Computed Effects of Paratope Mutations in a Nanobody Directed Against a Burkholderiales Cupin

The target was a cupin type-2 domain-containing protein from Burkholderiales, of which the sequence used may represent a single domain. The binder was a nanobody of 119 residues. Both chains were numbered sequentially from their first residue, without an antibody numbering scheme.

Target sequence: MDAARKQGQSGAVYDIVSRVRLVEERNYRVTQITMQGDQRSPWHVHTEIEDLFYITAGVLRITQHNPPETREIHAGESFSIQAKRPHFIEVADKRTVSFLLIQGYGQCDFNVVEDPNQPMTNGDT

Starting nanobody sequence: EVQLVESGGGVVQPGGSLRLSCAASGSTSGIKLMAWYRQAPGKQRELVALIIGSHITLSADSVKGRFTISRVNAKDTVYLQMNSLRPEDTALYYCYMVLIRGPDVSRYWGQGTLVTVSS

In silico complex, binder last:
Amino acid sequence: MDAARKQGQSGAVYDIVSRVRLVEERNYRVTQITMQGDQRSPWHVHTEIEDLFYITAGVLRITQHNPPETREIHAGESFSIQAKRPHFIEVADKRTVSFLLIQGYGQCDFNVVEDPNQPMTNGDT
Amino acid sequence: EVQLVESGGGVVQPGGSLRLSCAASGSTSGIKLMAWYRQAPGKQRELVALIIGSHITLSADSVKGRFTISRVNAKDTVYLQMNSLRPEDTALYYCYMVLIRGPDVSRYWGQGTLVTVSS
């Protein structure tokens, strides 16, 4: 009974254990998120907002680009992602991670992008 | 169950200062998000500032640089230091708490404390 719960979100959606909005304002939001196993977000980018992660249990792995960077963030730690940096998040150890995601200042968007590490092959080489 | 009690509201002239406090009582163990909201007559309730743990803070643009949220970890008390007050800061100020225990989330509101900024 732990299928991902999705709450009225437009745009790209990915499976997680739970997503609970704790604060929702025009320019800010705070969401409690729990992920497990092989769950991960797609590569995506936010055009205006910064993501601030505060890990409450487990370990979150965050992978970014422009420039490339991978970090593991443990319980009690925080980490921020600037606007316009492509990134994805995943469970670091195939167990469970819970965290708060603080997003602002600005309009919250979720723009799925292609993996920036994969070279584009178009069919006319 | 948790109860939130605000205090520190009152009447102050423009440019003045007030310090609001919110004391939480009851079963408060868990991870806490604590915040101040305000509602002026005829307007929607809006977030003023929030704090998660002891160091993660966020403030609304309209109060940034003038209001500071803080928390005493040994007590379940949150403060809002309000400086350089303006007439548009006049509102009923509410304490809000989110208590997180694993997947369980509980939300609590205080009754509010009135701040009036006028000459």

Structures and outcomes alike were computed, not measured: every effect on binding came from the interface scoring of a structure prediction model. The site lay mainly on target strands and offered two kinds of surface. Val20, Leu22, Val23, Val30, Leu52, Leu100 and Ile102 were greasy, with Tyr28 and Tyr54 adding aromatic rings, while Ser18, Arg21, Glu25, Gln32, Thr34, Thr56 and Ser98 were polar or charged. Tyr105 stood in a loop. In the starting model, the nanobody covered the greasy part with leucines, isoleucines and valines from its three CDRs. Tyr96 and Arg107, both in CDR3, hydrogen-bonded through their side chains to the backbones of the target's Leu22 and Arg21. Each mutant below was built on the working design, meaning the best design found up to that point.

In silico, the affinity of the mutant carrying threonine 28 to isoleucine and proline 103 to alanine improved over the starting design. Residue 28, in CDR1, had no steady contact with the target before or after the change. Residue 103, in CDR3, had none as proline, and as alanine it came only lightly against the target's Gln32, Thr34 and Ser98. The nanobody's Ile31 also gained a contact with Tyr54. These small gains agree with the prediction but do not show which mutation mattered. Both were carried forward.

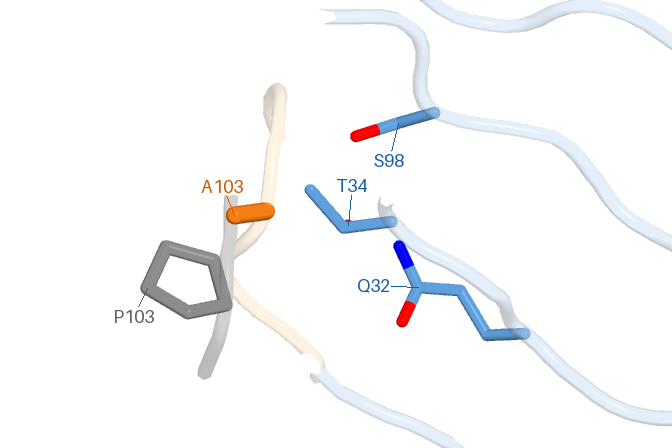
Close-up of proline 103 to alanine, with the old side chain in gray, the new one in orange and the target's Gln32, Thr34 and Ser98 in blue. Each close-up shows one of several predicted models, with close polar atoms joined by dashes; only those that persist from model to model count as bonds in the text.

Leucine 33 to tyrosine was then combined with arginine 107 to isoleucine, and predicted affinity for the target worsened greatly. In the working design, Leu33 of CDR1 lay against the target's Val23 and Val30, and the side chain of Arg107 hydrogen-bonded to the backbone of Arg21. Neither replacement could be placed reliably in the model. Isoleucine has no polar group with which to replace the arginine's hydrogen bond, which probably contributed, although the pairing leaves the share of each mutation open. The working design was kept.

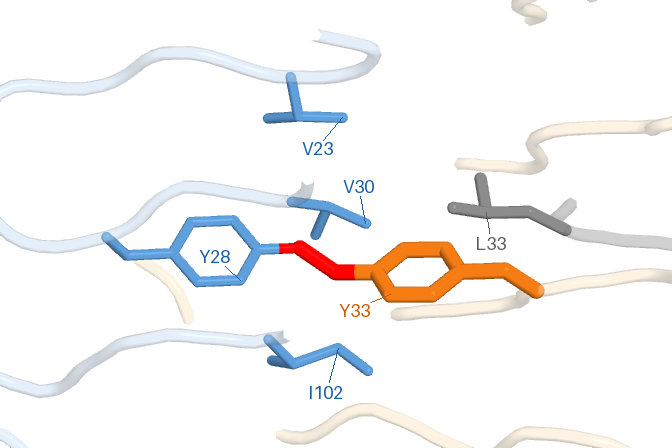
Close-up of leucine 33 to tyrosine, with the target's Val23, Tyr28, Val30 and Ile102 drawn.

Binding of the nanobody to the target, given leucine 33 to isoleucine and serine 59 to aspartate, was predicted to drop steeply. Ile33 gave up the contacts with Val23 and Val30 and rested on the target's Leu100 instead. At the end of CDR2, the backbone of Ser59 had hydrogen-bonded to Tyr105; with aspartate there, only slight contact with Tyr28 and Tyr105 remained. Contacts were thus weakened at both positions, and the two effects could not be separated. Neither mutation was retained.

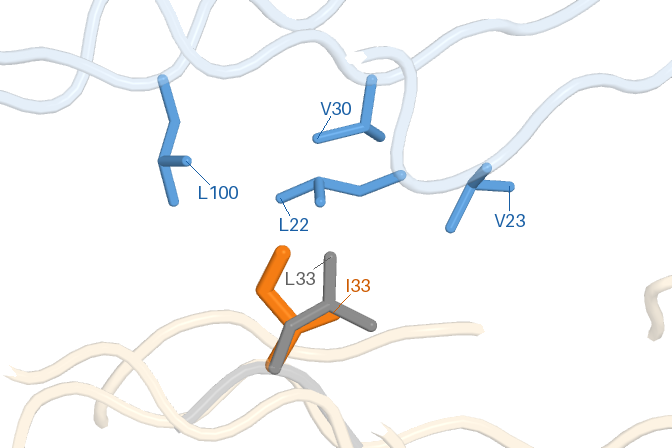
Close-up of leucine 33 to isoleucine, with the target's Leu22, Val23, Val30 and Leu100 drawn.

In silico, the affinity of the histidine 55 to alanine mutant was on par with that of the working design. Residue 55 belongs to CDR2, but neither the histidine nor the alanine made steady contact with the target. The loss of a large polar side chain therefore probably cost little because it had not been taking part in the interface. The histidine stayed in the working design.

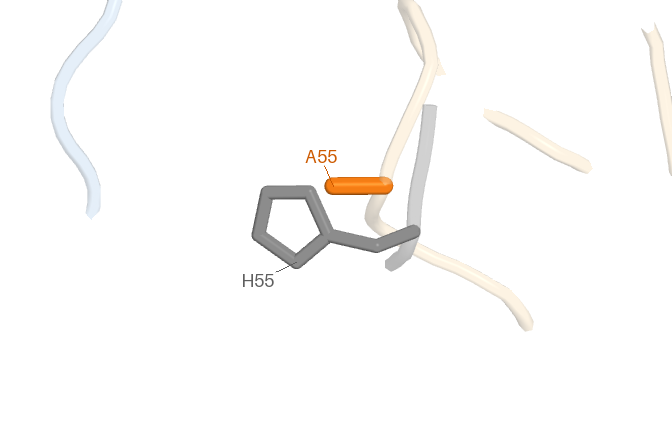
Close-up of histidine 55 to alanine, where no target residue is close enough to be drawn.

With isoleucine 52 to leucine and isoleucine 56 to lysine, both in CDR2, predicted affinity for the target worsened greatly. Ile52 had been packed among the target's Tyr54, Leu100 and Ile102, and Ile56 had also lain against Tyr54. The model gave no dependable placement for either new side chain. A charged lysine is a poor substitute for a greasy side chain on an aromatic ring, which may explain part of the loss, but the contribution of the milder change at 52 remained unknown. The working design was unchanged.

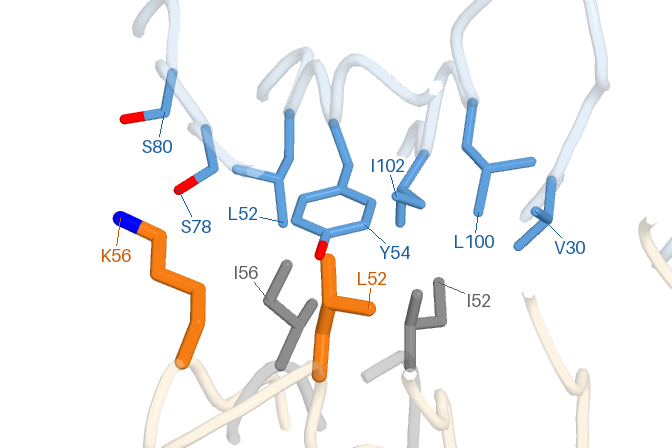
Close-up of isoleucine 52 to leucine and isoleucine 56 to lysine, with the target's Val30, Leu52, Tyr54, Ser78, Ser80, Leu100 and Ile102 drawn.

Binding of the nanobody to the target, given leucine 50 to arginine, was predicted to fall sharply. Leu50, at the start of CDR2, had packed against the target's Val23, and the arginine found no settled position there. As this was a single mutation, the loss belongs to it alone. The likely reason is that a long, positively charged side chain had replaced a greasy one facing a valine. The leucine was retained.

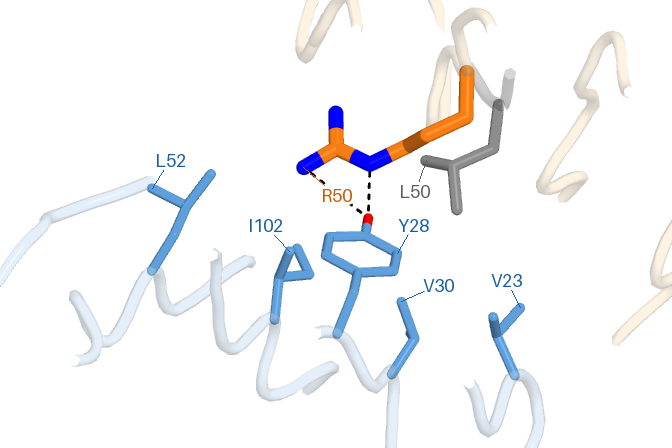
Close-up of leucine 50 to arginine, with the target's Val23, Tyr28, Val30, Leu52 and Ile102 drawn.

In silico, the affinity of the leucine 33 to threonine mutant declined severely relative to the working design. The contacts of Leu33 with the target's Val23 and Val30 were not replaced by any reliable placement of the threonine. Here position 33 was tested by itself, so the effect could be assigned to it. Threonine is smaller and more polar than leucine, and probably covers two valines less well. Leucine remained at 33.

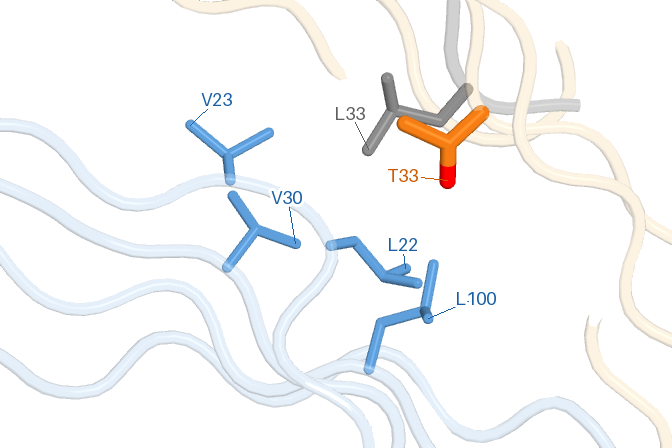
Close-up of leucine 33 to threonine, with the target's Leu22, Val23, Val30 and Leu100 drawn.

Isoleucine 52 to phenylalanine followed, and predicted affinity for the target worsened. The phenylalanine still touched Tyr54, Leu100 and Ile102, the same three target residues as the isoleucine, and the nanobody's Leu50 gained a contact with Tyr28. Elsewhere, however, the backbone hydrogen bond from Leu47 to the target's Glu25 was lost, as was the packing of Lys64 on Tyr105. The larger aromatic side chain may have fitted only at the expense of these surrounding contacts. Isoleucine 52 was kept.

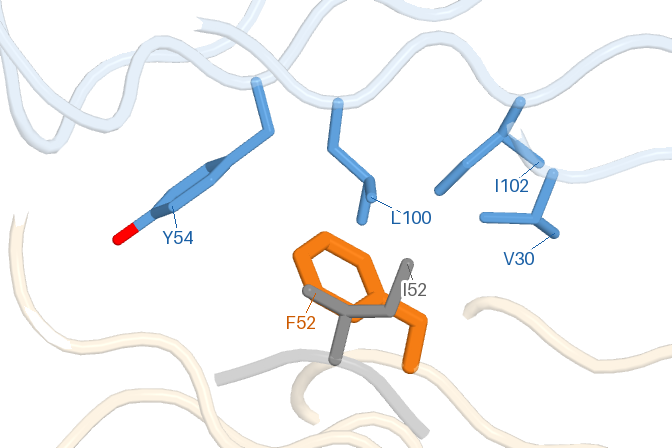
Close-up of isoleucine 52 to phenylalanine, with the target's Val30, Tyr54, Leu100 and Ile102 drawn.

Binding of the nanobody to the target, given glycine 53 to tyrosine, was predicted to drop. Gly53, in CDR2, had only grazed the target's Tyr54, whereas the new tyrosine packed against it. At the same time, the neighbouring Ile52 lost its own contact with Tyr54. The bulky ring thus seems to have displaced an existing contact rather than added to it. The glycine was retained.

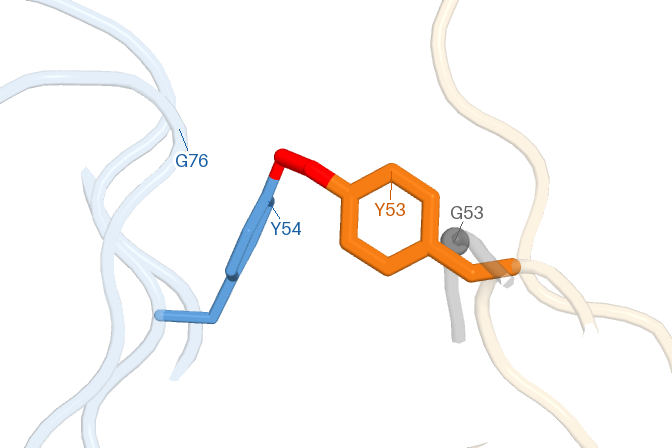
Close-up of glycine 53 to tyrosine, with the target's Tyr54 and Gly76 drawn.

In silico, the affinity of the serine 106 to proline mutant improved over the working design. Residue 106, in CDR3, had no steady contact with the target as either serine or proline. The visible change was next to it, where Val105 gained a contact with the target's Val20. An indirect effect through this neighbour is plausible, though the contacts do not prove it. Proline 106 entered the working design.

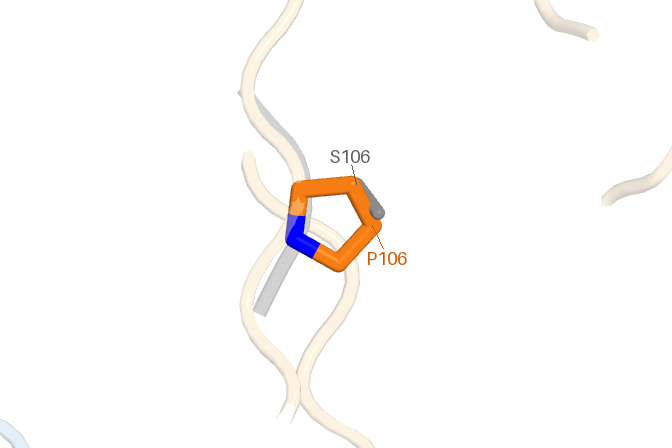
Close-up of serine 106 to proline, where no target residue is close enough to be drawn.

With methionine 34 to phenylalanine in CDR1 and glycine 53 to aspartate in CDR2, predicted affinity for the target improved. Residue 34 touched nothing on the target before or after. Asp53, by contrast, both hydrogen-bonded to and packed on the target's Tyr54, where the glycine had made no steady contact. The nanobody's Ile56 lost its contact with the target's Leu52. The small, polar aspartate probably helped by pairing with the tyrosine, but a share for phenylalanine 34 could not be excluded. Both mutations were carried forward.

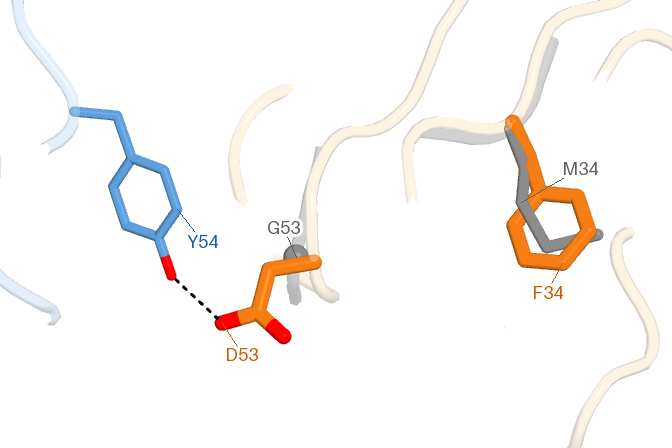
Close-up of glycine 53 to aspartate and methionine 34 to phenylalanine, with the target's Tyr54 drawn.

Binding of the nanobody to the target, given valine 105 to alanine, was predicted to fall steeply. Val105 of CDR3 had packed against the target's Val20, Leu22 and Gln32; the alanine kept only faint contact with Leu22 and Gln32. Leu33 gained packing on Val23 and Val30, yet this did not make up for the loss. Alanine is probably too small to fill the space the valine had occupied. Valine 105 was kept.

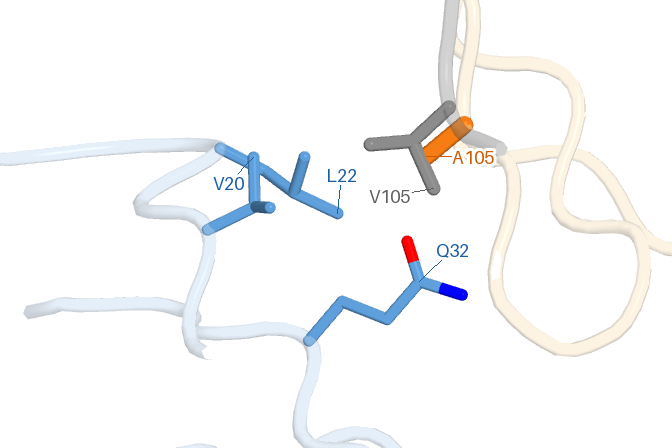
Close-up of valine 105 to alanine, with the target's Val20, Leu22 and Gln32 drawn.

In silico, the affinity of the leucine 58 to isoleucine mutant was about equal to that of the working design. Both side chains, at the end of CDR2, packed on the target's Tyr28, and Leu33 also gained a contact with Val23. The two residues are greasy and of the same size, which probably makes them interchangeable here. The leucine stayed in place.

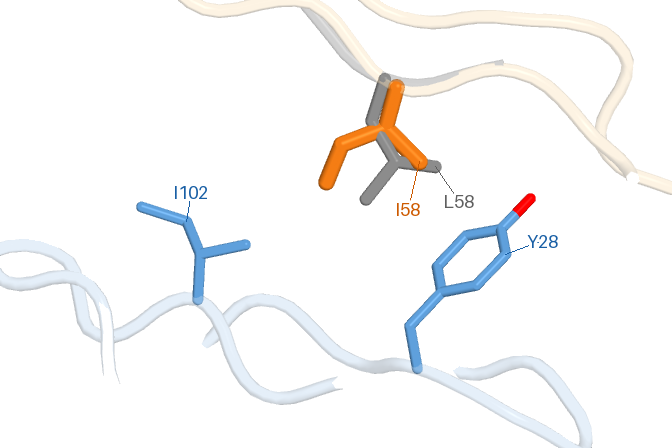
Close-up of leucine 58 to isoleucine, with the target's Tyr28 and Ile102 drawn.

With isoleucine 100 to histidine, predicted affinity for the target worsened greatly. In the working design, Ile100 of CDR3 had lain against the target's Thr56 and Leu100, and the histidine could not be placed there with any confidence. Histidine is more polar than isoleucine, and likely a poorer partner for the target's leucine. The isoleucine was retained.

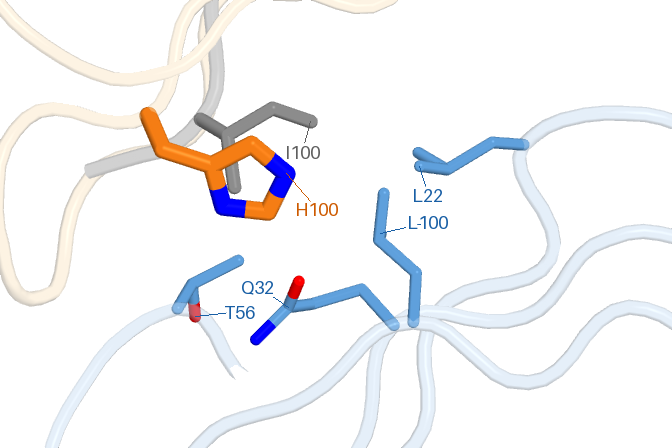
Close-up of isoleucine 100 to histidine, with the target's Leu22, Gln32, Thr56 and Leu100 drawn.

Binding of the nanobody to the target, given leucine 33 to isoleucine and glycine 102 to glutamate, was predicted to drop severely. By this stage Leu33 made only light contact with Val23 and Val30, while the backbone of Gly102, in CDR3, hydrogen-bonded to the target's Gln32. Neither new residue had a dependable position in the model. Glutamate brings both bulk and charge to a site that had held a glycine, but the loss could not be divided between the two mutations. The working design was left as it was.

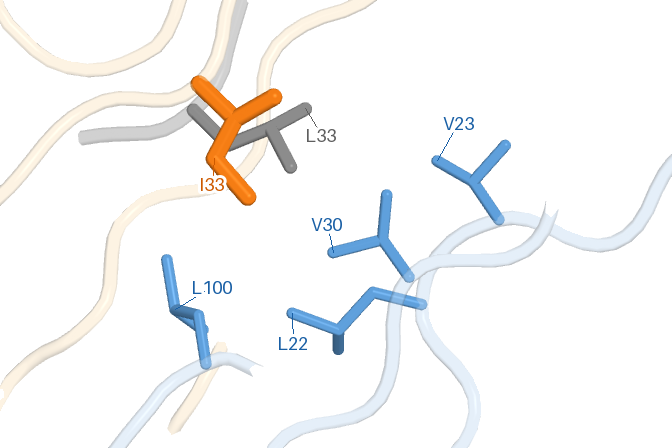
Close-up of leucine 33 to isoleucine, with the target's Leu22, Val23, Val30 and Leu100 drawn.

In silico, the affinity of the mutant with aspartate 53 to tyrosine and alanine 103 to asparagine declined greatly relative to the working design. The change at 53 removed the aspartate's hydrogen bond to the target's Tyr54, and the change at 103 replaced an alanine that lay lightly against Ser18, Gln32, Thr34 and Ser98. Neither new side chain was placed reliably. The lost hydrogen bond is a likely factor, but the effect of the asparagine remained unresolved. Neither mutation was adopted.

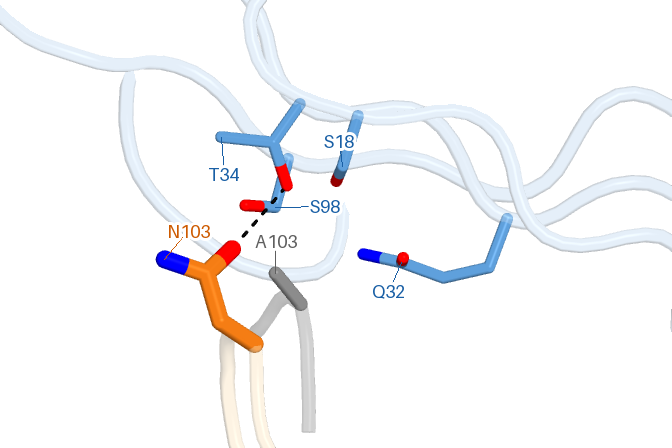
Close-up of alanine 103 to asparagine, with the target's Ser18, Gln32, Thr34 and Ser98 drawn.

The best design overall therefore carried isoleucine 28, phenylalanine 34, aspartate 53, alanine 103 and proline 106. Its predicted affinity was far better than that of the starting nanobody, and its interface was modelled with confidence.

Final nanobody sequence: EVQLVESGGGVVQPGGSLRLSCAASGSISGIKLFAWYRQAPGKQRELVALIIDSHITLSADSVKGRFTISRVNAKDTVYLQMNSLRPEDTALYYCYMVLIRGADVPRYWGQGTLVTVSS

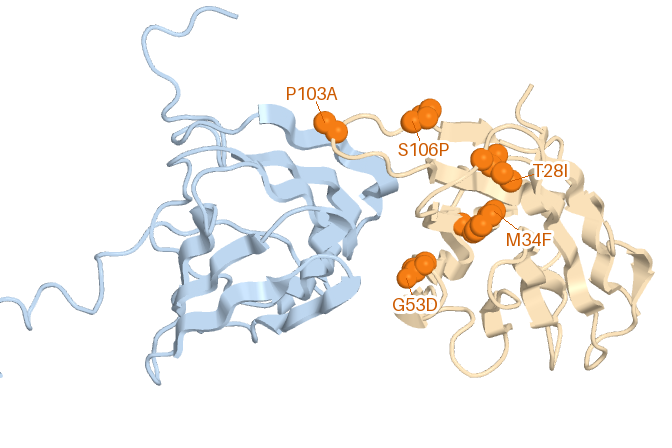
The whole final complex, with the target in pale blue, the nanobody in pale orange and the side chains that differ from the start shown as orange spheres.

Taken together, the predictions favored a binder that covers the target's greasy strands with closely fitting aliphatic side chains. The clearest evidence came from single mutations: leucine was preferred to arginine at 50 and to threonine at 33, isoleucine to phenylalanine at 52 and to histidine at 100, and valine to alanine at 105. At 58, leucine and isoleucine served equally well against Tyr28. Isoleucine at 33 appeared only in poor pairs, so its own effect is uncertain.

Around this greasy core, the predictions favored a few polar contacts. Aspartate 53 offered Tyr54 a hydrogen bond, whereas tyrosine at 53 did worse when tested alone; the benefit of the aspartate itself was never separated from that of phenylalanine 34. Arg107 and Tyr96 reached the target's backbone through their side chains, and Gly102 reached Gln32 through its own backbone. These are sensible features to preserve, although 107 and 102 were changed only in pairs and 96 was not tested. Residues away from the surface also deserve attention, since proline 106 improved the prediction without touching the target, while position 55 tolerated alanine. What the predictions advise against is charge facing Val23, polar or undersized side chains in the greasy core, and bulky rings at 52 or 53. Whether any of these nanobodies binds the cupin in reality remains unknown.